The binder covered a mostly helical surface on a CARD domain-containing protein from Percomorphaceae fishes. This surface ran from a patch of aromatic and polar side chains, along a leucine-rich stretch, to a cluster of arginines. A structure prediction model supplied every structure and outcome described here, so real binding may differ.

Target sequence: GLRVGAEELRSSPDWSEERCEELWDRVEGVRHKLTRILHPAKLTPYLRQCKVIDEQDEDEVLNSTQYPLRISKAGRLLDILRGQGQRGLQAFLESLEFYHPEQYTQLTGQPPTQRCSLILEGLTQFLLLEVRKLRDQLRNSRMCERRLSQRCRVAEDERSRAERKAQELRHDRLQLERFAPLHFPQLAKALKLQ

The starting design, an 84-residue minibinder: SSAEFDSIADALRFLESPVDAGLQSIVKPAFAEVAEELRAELDADDDDDGEVLRAAHRAFSELASLSDEDLTPETLREQLAFLQ

Backbone model:
Amino acid sequence: GLRVGAEELRSSPDWSEERCEELWDRVEGVRHKLTRILHPAKLTPYLRQCKVIDEQDEDEVLNSTQYPLRISKAGRLLDILRGQGQRGLQAFLESLEFYHPEQYTQLTGQPPTQRCSLILEGLTQFLLLEVRKLRDQLRNSRMCERRLSQRCRVAEDERSRAERKAQELRHDRLQLERFAPLHFPQLAKALKLQ
Amino acid sequence: SSAEFDSIADALRFLESPVDAGLQSIVKPAFAEVAEELRAELDADDDDDGEVLRAAHRAFSELASLSDEDLTPETLREQLAFLQ
């Protein structure tokens, strides 16, 4: 059968509206074959990440009693995706490339690619941002630790100074207690009886 | 971009589907690309806090180099646990 070339399917998502409708018509032409082989539950996690279906759409496709058979669920999923136009088409073809590569090749005439799709580019950027976020959190934690360590050193210096002063005062008091009976016996007796 | 990830849980949920379906070759290039970017960033920056970048580089390099048989949902969770 007729197949769309690799450049038309894997290139920029800026297909004209006319080209997009032509490609959707090709998908519709093999609808009966697709609905027999698609597993909607495998596709919907990816389609959710592409934001071409929402949680309500996913629940309808997978859990609604209106679509009791897997074939019926697949049909409804295709209808929802066609309503998303170019974004729906791209997400659908990407999902086939990931989960049903043989059917992707039969539909497009192209082998699955190893190059990043838009979602793989998004994944790469997300992972890099999470690593950098963790690095920044560590930097902030180390900065706080250095600040606290400095405050602890200052507090320890103050404690040590206070302890030395207390030892000096205890020594001075003991010297006064030692010398007071020798030099001021009446005062020493008065302080002890009070 | 057509896909947006809001959390590491979303990324893991996405990654586990193709890995469980035996399509590891499709996602490994993303791990290799992350590792390559992290290596470039480490080469440009000599700071003390490169430990996170080095740990991440090791994790993504391993994920990119694992055989398809060894790249399982469990291995994904183990290697990406440091991101939560």
């Amino acid at each position: 059968g007729l197949r769309v070339g690799a450049e038309e399917l894997r290139s920029s998502p800026d297909w004209s509206e006319e080209r997009c409708e032509e490609l959707w018509d090709r998908v519709e032409g093999v609808r009966h074959k697709l609905t027999r082989i698609l597993h909607p539950a495998k596709l919907t996690p990816y389609l959710r990440q592409c934001k071409v279906i929402d949680e309500q759409d996913e629940d309808e496709v997978l859990n609604s009693t209106q679509y009791p058979l897997r074939i019926s669920k697949a049909g409804r999923l295709l209808d929802i995706l066609r309503g998303q136009g170019q974004r729906g088409l791209q997400a659908f073809l990407e999902s086939l490339e990931f989960y049903h590569p043989e059917q992707y090749t039969q539909l497009t005439g192209q082998p699955p690619t190893q190059r990043c799709s838009l979602i793989l580019e998004g994944l790469t950027q997300f992972l890099l941002l999470e690593v950098r976020k963790l690095r920044d959190q560590l930097r902030n934690s180390r900065m706080c630790e250095r600040r606290l360590s400095q405050r602890c050193r200052v507090a320890e210096d103050e404690r040590s100074r206070a302890e030395r002063k207390a030892q000096e005062l205890r020594h001075d008091r003991l010297q006064l207690e030692r010398f007071a009976p020798l030099h001021f016996p009446q005062l020493a007796k008065a302080l002890k009886l009070q | 971009s057509s896909a947006e990830f809001d959390s590491i849980a979303d990324a893991l949920r996405f990654l586990e589907s193709p890995v469980d379906a035996g399509l590891q070759s499709i996602v490994k290039p993303a791990f290799a690309e992350v590792a390559e970017e992290l290596r470039a960033e480490l080469d440009a920056d000599d700071d003390d806090d490169g430990e996170v970048l080095r740990a991440a580089h090791r994790a993504f390099s391993e994920l990119a180099s694992l055989s398809d048989e060894d790249l399982t949902p469990e291995t994904l969770r183990e290697q990406l646990a440091f991101l939560q």

Each new design was made from the incumbent, the best design up to that point, and compared with it.

The first design combined A3L, in the binder's N-terminal loop, with V52I, in helix 3, and its predicted binding was stronger. Ala3 had touched target Gln49 and Ile119, whereas leucine lay against Tyr46, Gln49, Cys50 and Leu120. Ile52 kept the valine's target partners, Leu134, Arg135 and Leu138. Fuller burial at position 3 was a plausible source of the gain, although the mutations were not tested separately. Both were carried forward in the new incumbent.

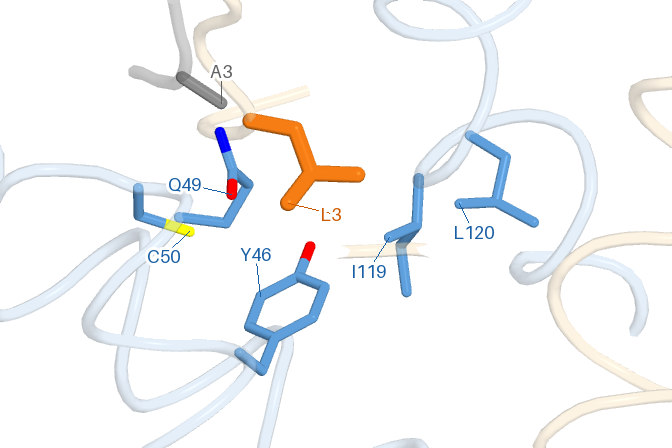
A3L beside target Tyr46, Gln49, Cys50, Ile119 and Leu120, with the old side chain in gray, the new one in orange and target residues in blue. The close-ups each come from a single predicted structure, whose polar contacts are dashed; some don't hold up in repeat predictions, and the text doesn't count them.

A30S, in helix 2, was predicted to be harmful. Ala30 had rested on target Leu120, while serine only grazed Leu120, Leu123 and Thr124. A hydroxyl gives up its hydrogen bonds to water on entering an interface, and these largely nonpolar surroundings probably offered little in return. The incumbent was unchanged.

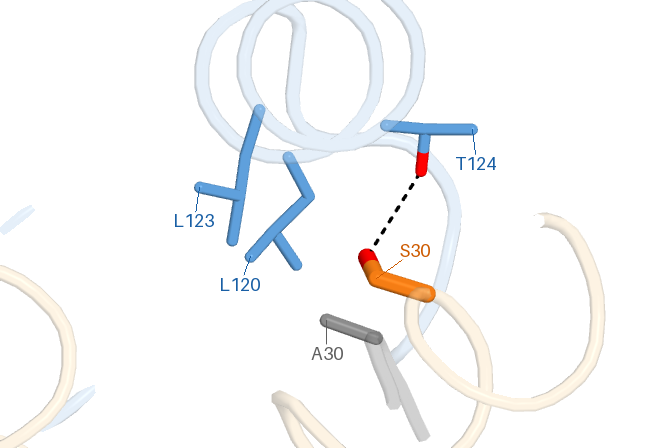
A30S near target Leu120, Leu123 and Thr124.

With L3Q, I8V and L38R together, predicted binding was much weaker. Gln3 gave up the leucine's contacts with target Tyr46, Gln49, Cys50 and Leu120 and met only Ile119. In helix 1, Ile8 had brushed target Phe126 and Leu127, and valine touched Glu130 instead. In helix 2, Leu38 had leaned on target Leu128, but arginine found no stable partner. Replacing interface leucines with polar side chains likely cost hydrophobic burial, and the design was discarded.

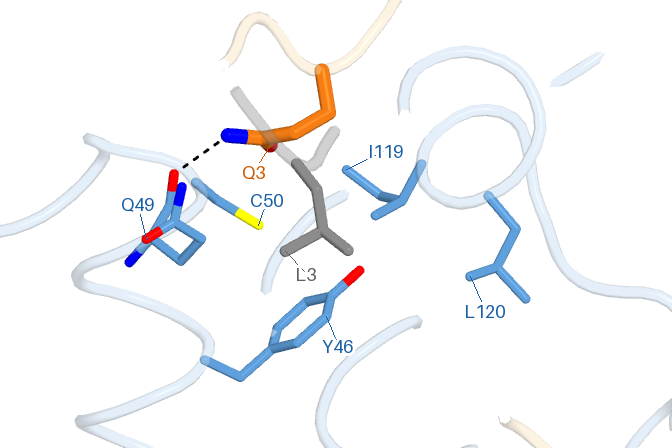
L3Q among target Tyr46, Gln49, Cys50, Ile119 and Leu120.

The combination of A21S, I26H and A30M was predicted to be helpful. Ser21, in helix 1, came lightly against target Lys42, where alanine had made no lasting contact. In helix 2, His26 preserved the isoleucine's contact with target Phe98, added a hydrogen bond to that residue's backbone, and reached Pro101 and Cys116. Met30 stretched beyond target Leu120 to Leu123, Thr124 and Leu127. Histidine can both pack and hydrogen bond, and flexible methionine can follow an uneven hydrophobic surface, so either or both may have contributed. All three mutations entered the incumbent.

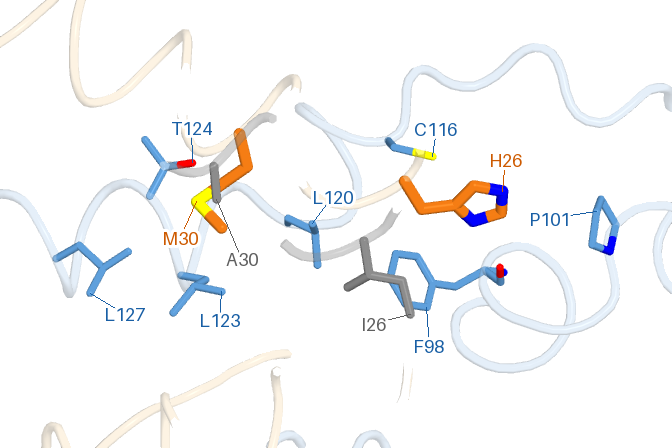
A30M and I26H with target Phe98, Pro101, Cys116, Leu120, Leu123, Thr124 and Leu127.

F14S with L23A made predicted binding far weaker. Phe14, in helix 1, had nestled among target Tyr46, Gln49, Leu120 and Leu123, and Leu23, in the following loop, had covered Tyr99. The binder now sat in a shifted pose, with the Ser14 backbone hydrogen bonding to target Arg115 and Ala23 touching Cys116. The shift suggested that one or both large side chains had helped to hold it in place. Neither mutation was kept.

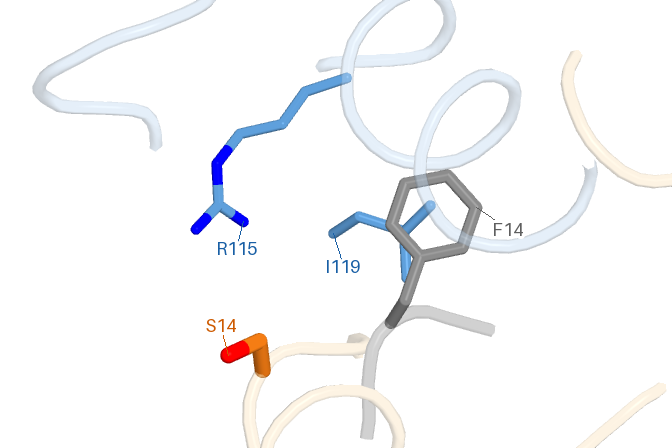
F14S with target Arg115 and Ile119, the old binder superimposed on the new pose.

A design carrying E4T, L38I and F82D had weaker predicted binding. In the N-terminal loop, Thr4 retained the glutamate's backbone pairing with target Gln49 and added hydrogen bonding to Gln49 and Lys51. However, Ile38 only skimmed target Leu128 and Val131, which leucine had covered, and Asp82 in helix 4 lost the phenylalanine's contact with Leu134. The lost nonpolar packing may have outweighed any polar gain, and the incumbent stood.

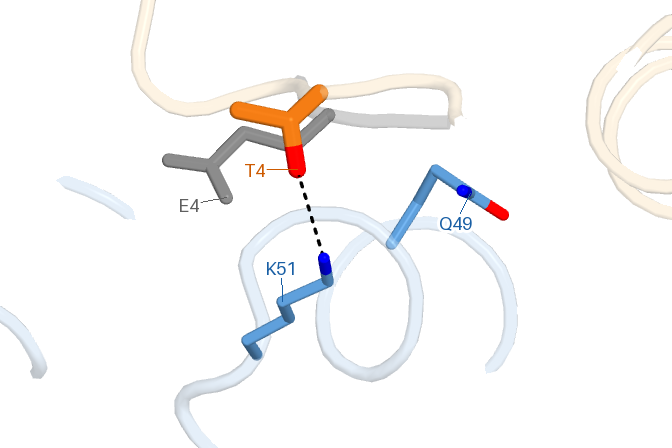
E4T next to target Gln49 and Lys51.

H26N and L83M were jointly predicted to be very harmful. Asn26 still touched target Phe98 but lacked the histidine's backbone hydrogen bond and its reach to Pro101 and Cys116. Met83, in helix 4, kept the leucine's contacts with target Glu130 and Val131 and added Leu134. The losses pointed toward position 26, without clearing the methionine. The design was set aside.

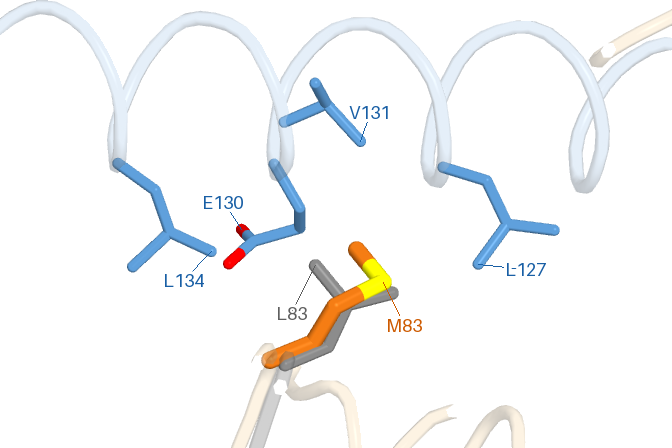
L83M facing target Leu127, Glu130, Val131 and Leu134.

Predicted binding was much weaker with F5W and E51R. Trp5, in the N-terminal loop, met the same target residues as phenylalanine: Gln49, Leu123 and Phe126. In helix 3, Glu51 had lain against target Leu138 and formed a salt bridge with Arg142, whereas arginine lost the bridge and scarcely reached Leu138. A positive charge beside the target's arginines was probably unfavorable, though the bulkier ring could also have mattered. Both mutations were dropped.

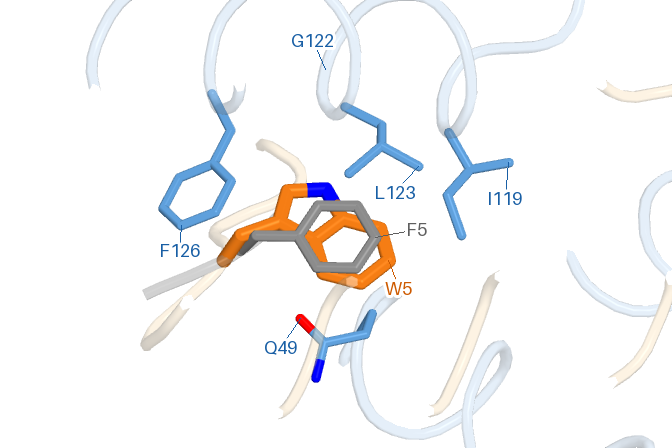
F5W against target Gln49, Ile119, Gly122, Leu123 and Phe126.

D49N with L53V was predicted to be harmless, leaving the outcome about level. Binder Asp49, in the loop before helix 3, had formed salt bridges with target Arg139 and Arg142, which asparagine exchanged for a hydrogen bond to Arg142. Val53, in helix 3, touched target Arg135 as leucine had. Salt bridges exposed to water often contribute little, which may explain the tolerance. With no clear gain, the incumbent remained.

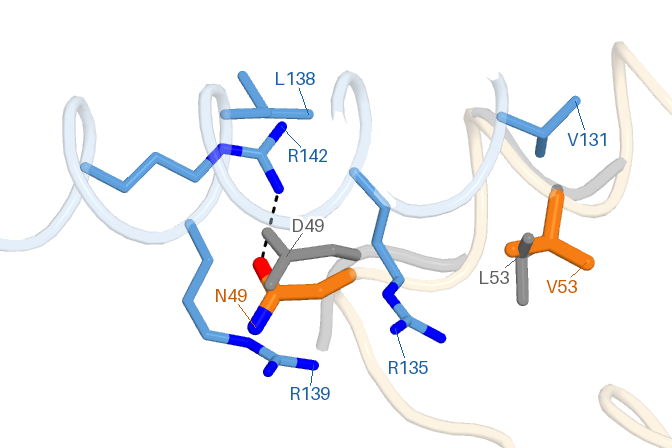
D49N and L53V alongside target Val131, Arg135, Leu138, Arg139 and Arg142.

H26I paired with E33L gave far weaker predicted binding. Restoring isoleucine left position 26 touching only target Phe98, without the hydrogen bond. Farther along helix 2, Leu33 made only glancing contact with target Thr124, where glutamate had rested. Like the asparagine design, this was consistent with a useful role for His26, but again another mutation came with it. The design was not retained.

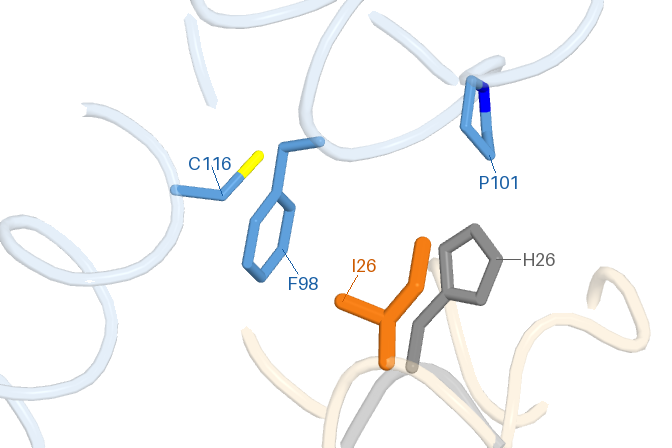
H26I near target Phe98, Pro101 and Cys116.

L53W left predicted binding essentially unchanged. Leucine had contacted target Arg135, and tryptophan spread onto Val131 and Arg132 as well. Since valine had also been tolerated, the position seemed fairly indifferent to size, and extra contact brought no evident reward. The incumbent kept Leu53.

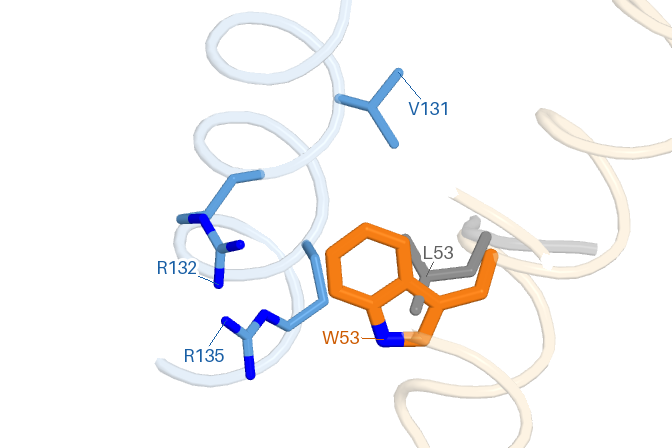
L53W beside target Val131, Arg132 and Arg135.

E4S was predicted to be helpful. Glutamate had paired its backbone with that of target Gln49 and simply rested against Lys51. Serine preserved the pairing and hydrogen bonded to Lys51 through both backbone and side chain, while binder Ser17 gained a hydrogen bond to the backbone of target Lys42. A small hydroxyl side chain may have let the loop settle more closely. Threonine had also hydrogen bonded here, but its companion mutations obscured its effect. The serine design became the incumbent.

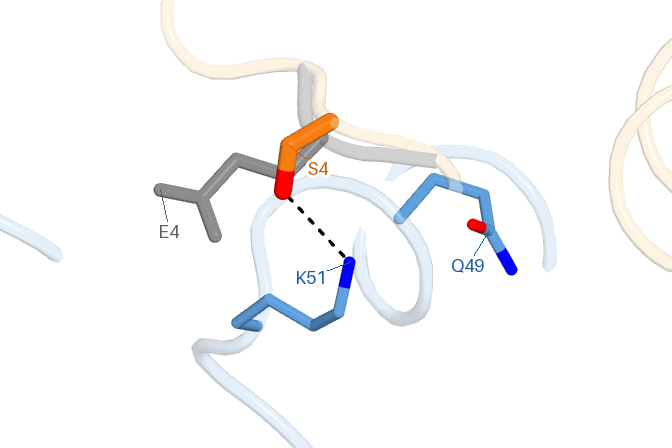
E4S next to target Gln49 and Lys51.

S4R then weakened predicted binding. Arginine maintained the backbone pairing with target Gln49 but, like glutamate, lay against Lys51 without hydrogen bonding to it, and the bond from binder Ser17 to target Lys42 disappeared. Long side chains of either charge had fared worse than serine, suggesting that size and hydrogen bond geometry mattered more than charge. Ser4 stayed.

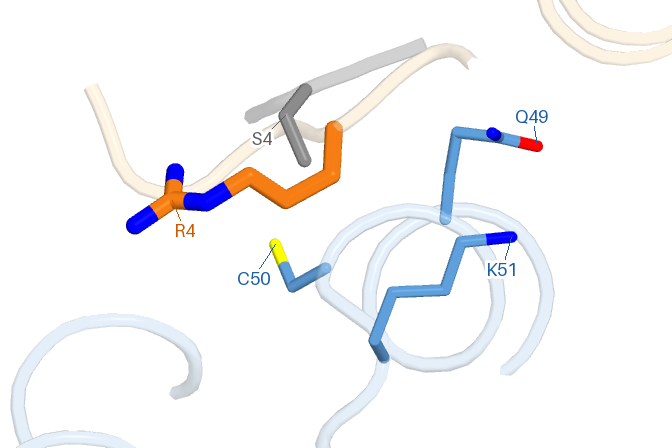
S4R with target Gln49, Cys50 and Lys51.

D10T, in helix 1, was predicted to be highly harmful. Aspartate and threonine both made only marginal contact with target Gln49, so the local contacts did not explain the result. Elsewhere, binder Ser2 lost its hold on target Cys50 and Glu94. An indirect effect was possible, since threonine's branched side chain is poorly suited to helices. The mutation was rejected.

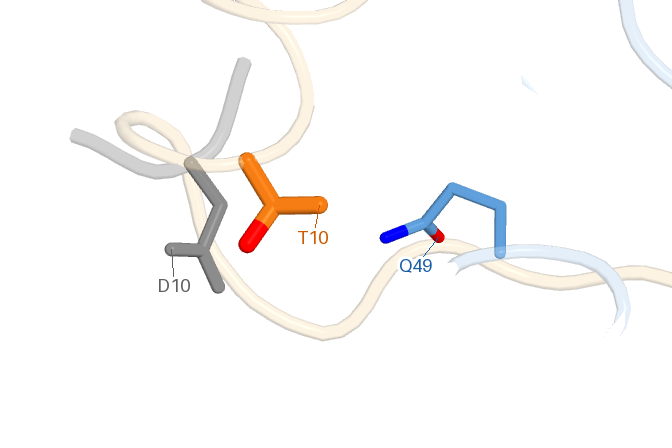
D10T near target Gln49.

S2G, I8M and T75A together produced much weaker predicted binding. Ser2 had touched target Cys50 and hydrogen bonded to Glu94, but glycine made no persistent contact. Met8 moved to target Leu127 from the isoleucine's site on Phe126 and Glu130, while position 75, in helix 4, had no steady target partner before or after. Binder Ser4 also lost its backbone bonds to target Gln49 and Lys51. Glycine may have loosened the loop, although its effect was not isolated. The incumbent was retained.

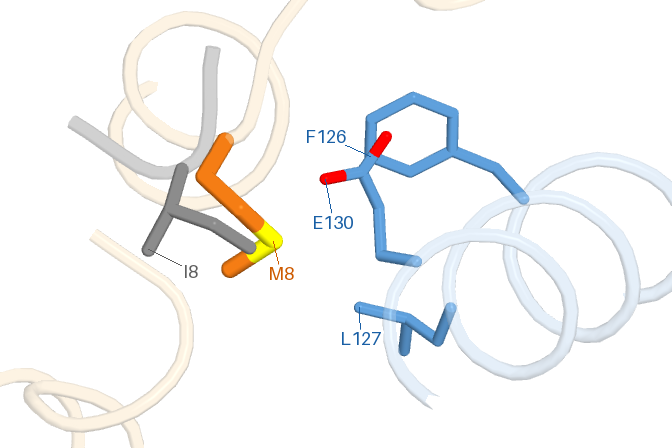
I8M among target Phe126, Leu127 and Glu130.

L3M alone was predicted to be very harmful. Methionine kept target Cys50 and picked up Ile119, but lost the leucine's contacts with Tyr46, Gln49 and Leu120. Neighboring Ser4 also lost its backbone pairing with target Gln49. Glutamine, likewise long and flexible, had moved toward Ile119 too, so this site appeared to need leucine's compact, branched shape as well as its hydrophobicity. Leu3 was kept.

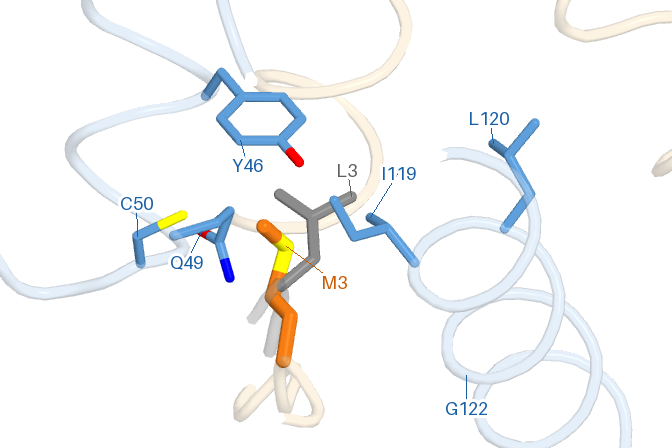
L3M with target Tyr46, Gln49, Cys50, Ile119, Leu120 and Gly122.

The best design overall was the incumbent established by E4S, carrying A3L, E4S, A21S, I26H, A30M and V52I. Its predicted binding was far stronger than that of the starting design, and its interface was modelled with confidence.

Final sequence: SSLSFDSIADALRFLESPVDSGLQSHVKPMFAEVAEELRAELDADDDDDGEILRAAHRAFSELASLSDEDLTPETLREQLAFLQ

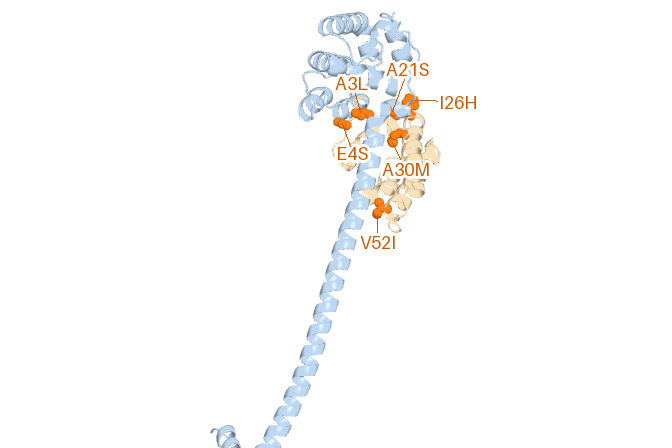
The whole final complex, with the target in pale blue, the binder in pale orange and side chains that differ from the start as orange spheres.

Against this target, the predictions favored a closely fitted N-terminal loop, with leucine at binder position 3 against target Tyr46, Gln49, Cys50 and Leu120, and serine at position 4 hydrogen bonding to Lys51. With less certainty, because their mutations came in groups, they favored Ser2 beside target Glu94, His26 at the Phe98 backbone, and hydrophobic Phe5, Phe14, Leu23, Met30, Leu38, Ile52 and Phe82 over the target's aromatic and leucine-rich surface. Near the target's arginines, binder Glu51 appeared worth keeping, while positions 49 and 53 tolerated change. The predictions argued against long, flexible side chains at positions 3 and 4, serine at 30 and threonine at 10, and more tentatively against swapping interface hydrophobes for polar residues or placing positive charge opposite the arginine cluster.